# Tuning a minibinder against an anti-sigma factor antagonist

The binder covers a largely hydrophobic patch on an anti-sigma factor antagonist from Verrucomicrobiota. Helices and loops form this surface, where leucines lie alongside a tyrosine, a serine and positively charged side chains. The binder, 63 residues long, lays two helices across it.

Target sequence: MSTVIDGHLDNGILRVKLDVNRMDAFAARDFKKQVDLIWSKDVKQVELDFKQVGFIDSSGVGALLGVYKRLTNTDGQVRLTSVQAPVQSVIELLRLHRIFKIEN

Starting binder: SDNETNEILKELAEITKEETKERKSAKEAKKGKGKAADEEEKKIIKLLEDLVEILEELFEEKQ

The two are predicted to dock like this:
Amino acid sequence: MSTVIDGHLDNGILRVKLDVNRMDAFAARDFKKQVDLIWSKDVKQVELDFKQVGFIDSSGVGALLGVYKRLTNTDGQVRLTSVQAPVQSVIELLRLHRIFKIEN
Amino acid sequence: SDNETNEILKELAEITKEETKERKSAKEAKKGKGKAADEEEKKIIKLLEDLVEILEELFEEKQ
């Protein structure tokens, strides 16, 4: 299985580095599987490092929304860091900056 | 909670549906605008349509 993420749990924050240049259908599938492997009920927030990601499509967005939905019953946040302009434009166009906090 | 999360996703779906409708209407009224702008607007409309489908699947999933 190709590694799409490098992640660890840090005091309730699941810190995930996206190790792909494109969050497309193939990356999104592997992302979901790899998140499942490291997920636990101790996860209260998710921080996603987008430094390497220059492209995202609807499949990638769907994978991120899946992470958001997993944070039920908490005041959890999905935070995106180091987001490149093309990806930020998609997130803002789709009005997802209300759900995903972008912190560059 | 799950109910609060689903309400947020449902609200976003409704807002996105209205945005899609408005963009489609505006695109039709502006027929003849430059080819590059028309192609970009088509991509935006497709993304919005895909988002609606994703959101509806997510908040309609059975518990």

All structures and effects on binding here are a model's predictions, presumably reasonable ones, and none has been measured. Each design makes one or two replacements in the running best, initially the starting binder, and is compared with it. Replaced residues always belong to the binder.

## Design 1: L55→F

L55, in the second helix, grazes target L65. The phenylalanine is predicted to weaken affinity for the target. The model finds no convincing placement for this variant, so its contacts are unknown. A rigid aromatic ring may be too bulky for the space that leucine occupies.

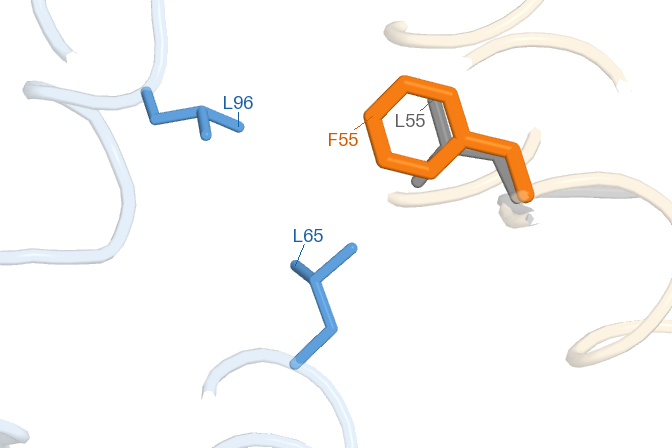
L55→F near target L65 and L96, with the old side chain gray, the new one orange and target residues blue. In every panel, a dashed line is a polar contact in that particular model; the text goes by what most predictions agree on, which may be fewer bonds.

## Design 2: R23→S + F59→N

R23, in the first helix, brushes target L93, while F59, in the second, just reaches target K69. The pair leaves a much weaker predicted binder, with no dependable bound structure. Both new residues are smaller and less favorable in a helix, which might unsettle the fold, but their effects cannot be separated.

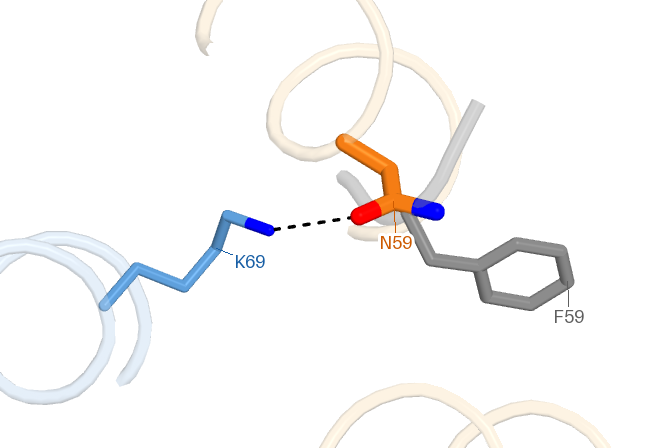
F59→N beside target K69.

## Design 3: L48→Y + L58→E

Both leucines sit in the second helix. L48 rests on target L94, and L58 lies against target L65 and K69, with a backbone hydrogen bond to the latter. These replacements appear to impair predicted binding severely, and the docking becomes uncertain. Glutamate could in principle pair with K69 but would be a poor neighbor for L65. The larger tyrosine may also contribute.

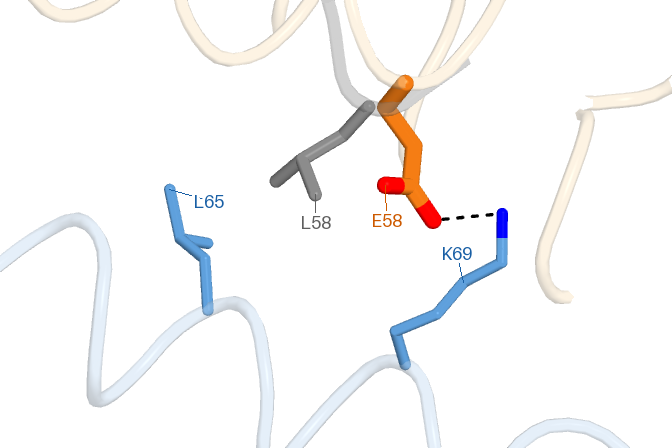
L58→E with target L65 and K69.

## Design 4: R23→L

R23 has only its marginal contact with target L93. With leucine here, predicted affinity falls sharply, and the model cannot place the binder reliably. Leucine beside leucine sounds favorable, and losing so light a contact does not explain the result. The arginine may matter to the binder's own structure.

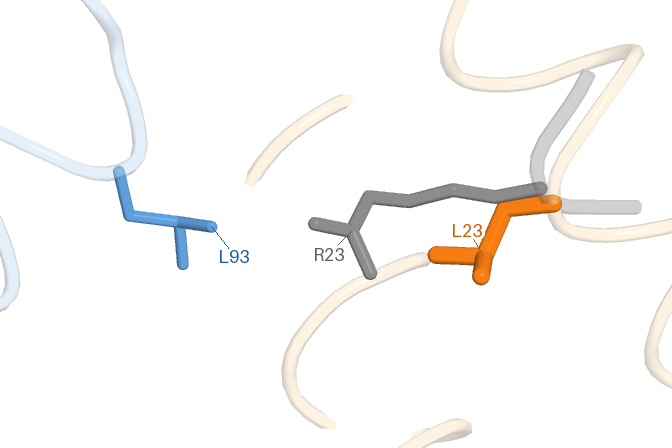
R23→L next to target L93.

## Design 5: S1→N + E19→K

S1, at the binder's tip, skims target T72 and N73. E19, in the first helix, forms a salt bridge with target R95. Together the replacements leave a far weaker binder in the prediction, without a trustworthy pose. Lysine would turn attraction to R95 into repulsion, making it the likelier cause, although S1→N is not tested separately.

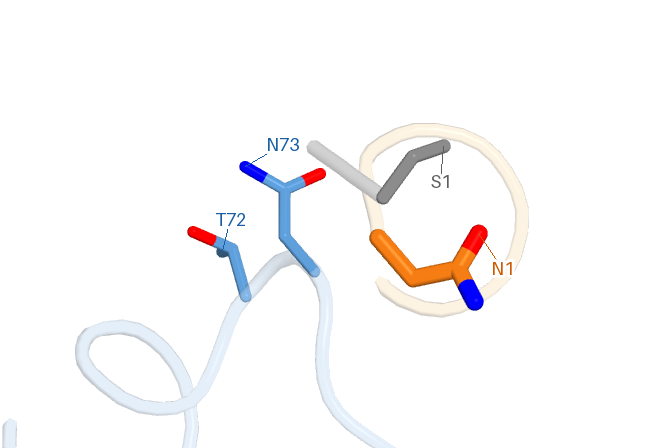
S1→N near target T72 and N73, with the variant laid onto the earlier design's pose.

## Design 6: L9→E + L48→E

L9, in the first helix, leans on target Y68, and L48 meets target L94. The two glutamates appear to damage modelled binding badly, and no clear arrangement of the complex emerges. Carboxylates are costly to shield from water, so a charge against either hydrophobic partner could be responsible.

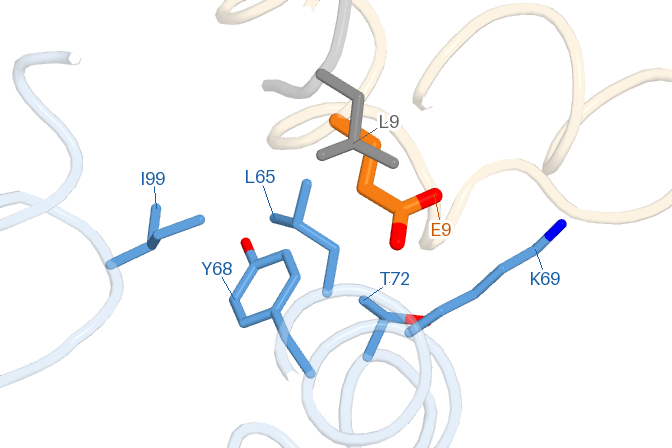
L9→E among target L65, Y68, K69, T72 and I99.

## Design 7: D50→L

D50, in the second helix, sits against target S58 and hydrogen-bonds to it. The replacement is predicted to lower affinity greatly, leaving the binder's position in doubt. Leucine's side chain cannot accept a hydrogen bond, so the serine's hydroxyl probably loses a partner that helps locate this helix.

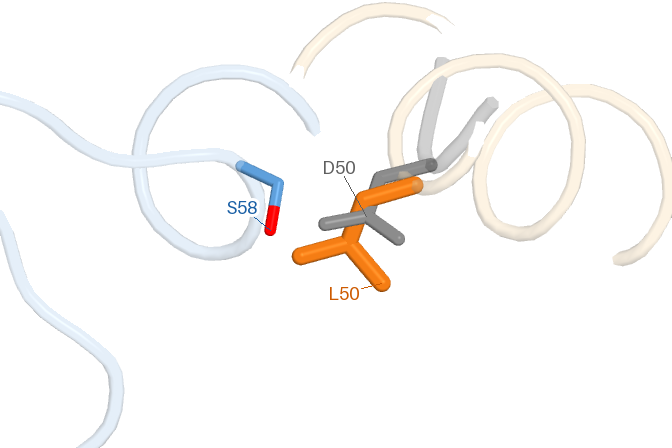
D50→L facing target S58.

## Design 8: E19→L + R23→K

E19 pairs with target R95, and R23, one helical turn along, lightly meets target L93. This combination leaves a much poorer predicted binder, again without a reliable pose. Lysine preserves the charge at position 23, whereas leucine at 19 cannot form the salt bridge. That loss is a plausible cause, but position 23 has already proved sensitive by itself.

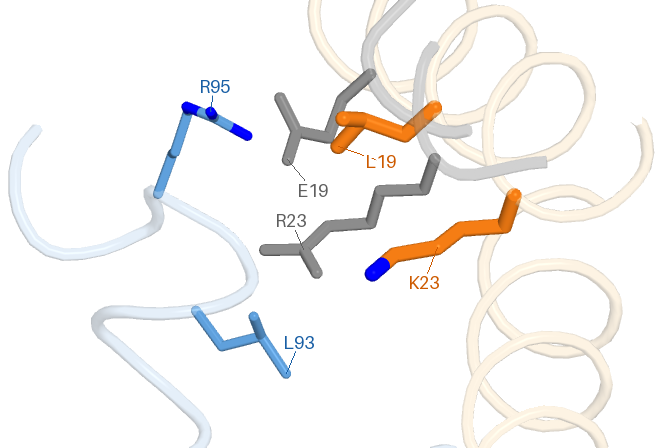
E19→L + R23→K with target L93 and R95.

## Design 9: L48→Q

L48 makes hydrophobic contact with target L94. Glutamine appears to improve predicted binding, and this design becomes the running best.

Q48 only brushes L94, so added contact does not account for the gain. Position 48 may lie at the rim of the interface, where a neutral polar side chain can face water. The earlier designs with tyrosine or glutamate here each carried another replacement, so they never showed that leucine is required.

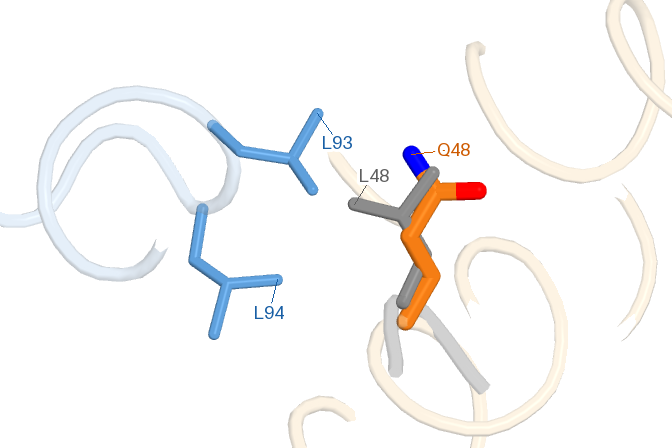
L48→Q near target L93 and L94.

## Design 10: R23→E + L47→I

In the running best, which now carries Q48, R23 grazes target L93 and L47, in the second helix, rests on target S58. Predicted affinity drops steeply with this pair, and the bound geometry is unresolved. Glutamate reverses the charge at a sensitive position, while isoleucine moves a branch closer to the helix backbone. Either could be at fault.

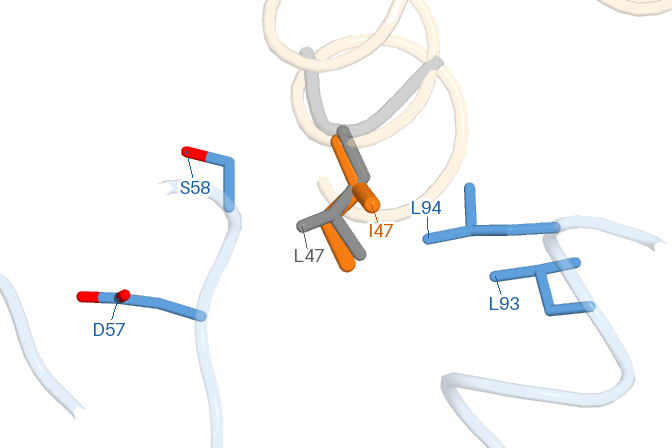
L47→I with target D57, S58, L93 and L94.

## Design 11: L12→V + L47→Q

L12, in the first helix, lies just within reach of target L94, R95, L96 and I99. L47 contacts target S58. The replacements leave a far weaker computed binder that the model cannot dock with assurance. Valine may be too short for the hydrophobic cluster, or position 47 may need leucine's particular shape.

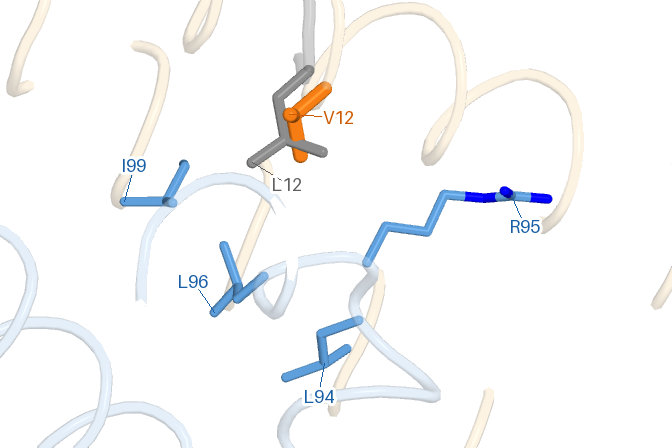
L12→V facing target L94, R95, L96 and I99.

## Design 12: L12→F

Here L12, with its light contacts to target L94, R95, L96 and I99, changes alone. Phenylalanine appears to impair predicted binding heavily.

F12 does settle against target R95, L96 and I99. However, binder I8 loses its packing with I99, and binder I15 loses its packing with R95. The ring seems to gain contact at the expense of its neighbors, perhaps by propping the helix away from the surface.

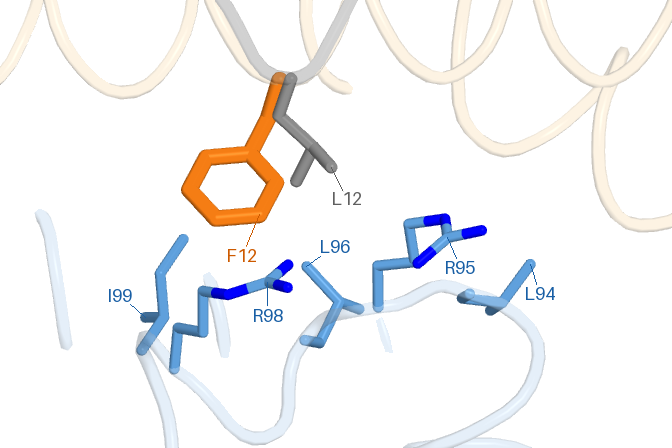
L12→F among target L94, R95, L96, R98 and I99.

## Design 13: E4→L + L12→F

E4, early in the first helix, just reaches target T74, and L12 skims the target's L94, R95, L96 and I99. This pair is predicted to weaken affinity substantially.

L4 finds no lasting partner, while F12 lies on target R95 and L96. Binder L55 gains packing with target L65, but I8 and I15 lose the same contacts as before. The repeated pattern points to the phenylalanine, whose cost L4 does not offset.

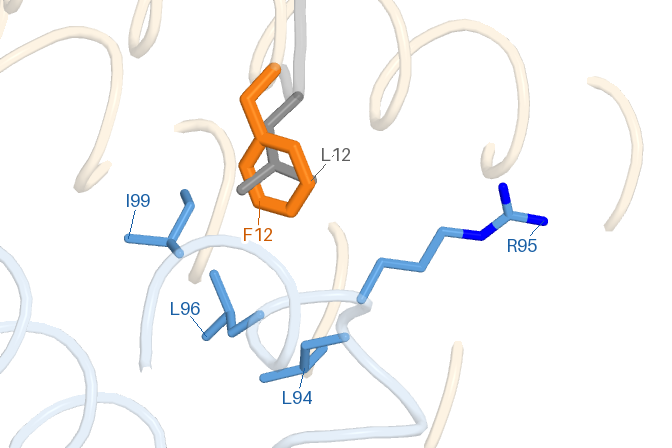
L12→F beside target L94, R95, L96 and I99.

## Design 14: E19→G

E19 both lies against target R95 and forms a salt bridge with it. Glycine leaves a weaker predicted binder.

G19 makes no steady contact with the target, and new packing between binder L55 and target L65 does not compensate. Glycine may also loosen the helix, but the missing salt bridge is common to the glycine, lysine and leucine variants, suggesting that the negative charge matters.

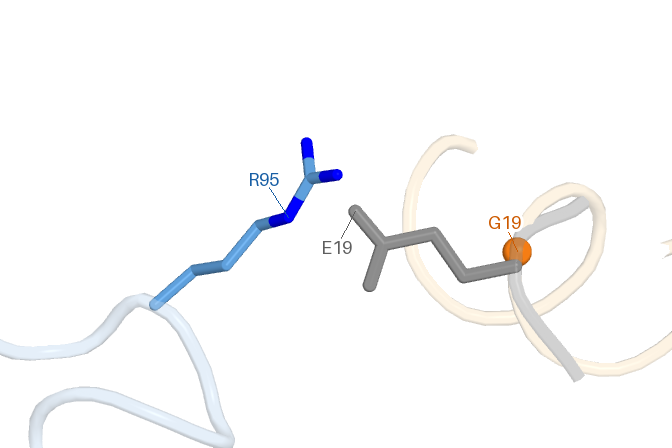
E19→G opposite target R95.

## Design 15: T16→N + L51→V

T16, in the first helix, has no persistent target contact. L51, in the second, rests on target L94. The pair appears to strengthen predicted binding and is carried forward with Q48 as the running best.

N16 lies against target L94 and hydrogen-bonds to its backbone. V51, although smaller than leucine, meets target S58 and V61 as well as L94. Elsewhere, binder E11 gains a salt bridge with target R98 and binder L12 settles onto target R95 and L96, while binder I8 loses its packing with target I99. Valine may allow closer seating while asparagine's amide satisfies an exposed backbone group, but neither replacement can be credited alone.

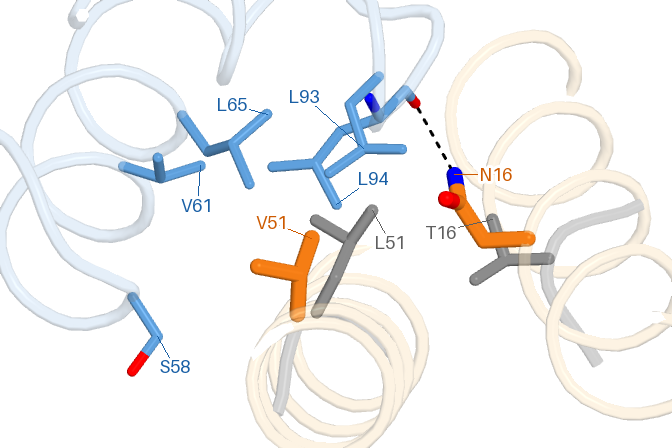
T16→N + L51→V with target S58, V61, L65, L93 and L94.

## Design 16: E61→M

E61 sits in the binder's terminal loop. It forms a salt bridge with target K69 in the starting binder but has no steady contact in the running best. Methionine leaves predicted affinity about as it is, and the replacement is not kept.

M61 grazes target K69, and binder I15 loses its packing with target R95. This probably mobile tail seems to contribute little with either side chain.

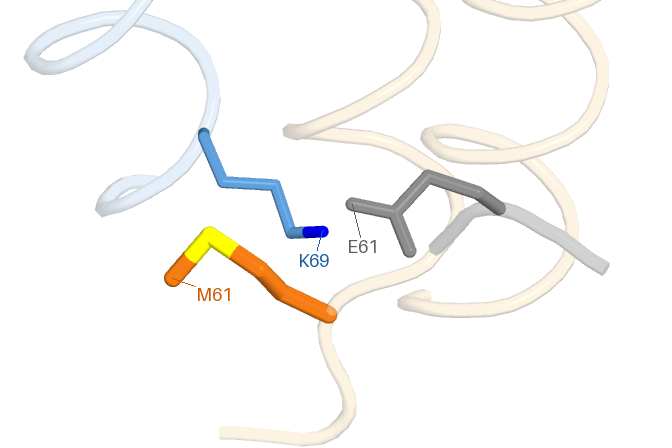
E61→M near target K69, with the old binder laid onto the new pose.

## The best design

Design 15 is the best overall, carrying T16→N + L48→Q + L51→V. It is predicted to bind far better than the starting binder, and its interface is modelled with confidence.

Final binder: SDNETNEILKELAEINKEETKERKSAKEAKKGKGKAADEEEKKIIKLQEDVVEILEELFEEKQ

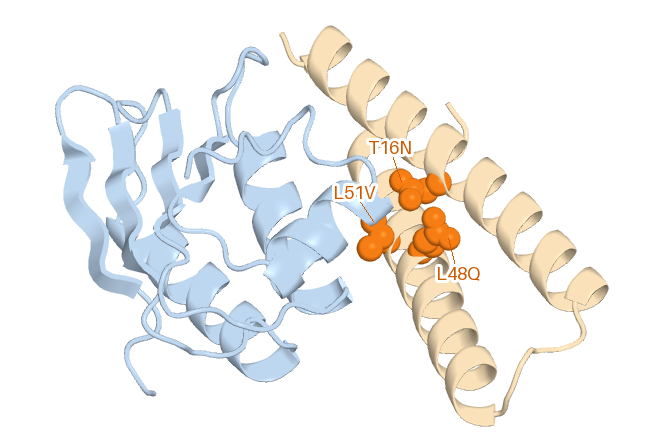
The final complex, with the target pale blue, the binder pale orange and side chains that differ from the start shown as orange spheres.

## What this target wants from a binder

The predictions favor aliphatic side chains of moderate size along the hydrophobic patch. Binder L9 covers target Y68, L12 meets target R95, L96 and I99, and L55 and L58 cover target L65. Binder L47 and V51 both span target S58 and L94. Several of these positions change only in pairs, so their individual requirements are less certain.

Around that core, the models favor matched polar partners: binder D50 for target S58, E19 for target R95 and, untested by replacement, E11 for target R98. Asparagine at 16 reaches the backbone of target L94 and is favored together with valine at 51. Neutral glutamine is preferred to leucine at 48, and arginine is best retained at 23, though its contacts do not reveal why.

The predictions argue against phenylalanine at 12 or 55, against removing the acids at 19 or 50 and, more tentatively, against glutamate facing the hydrophobic patch. They favor a fit that seats both helices well over extra contact from any single side chain.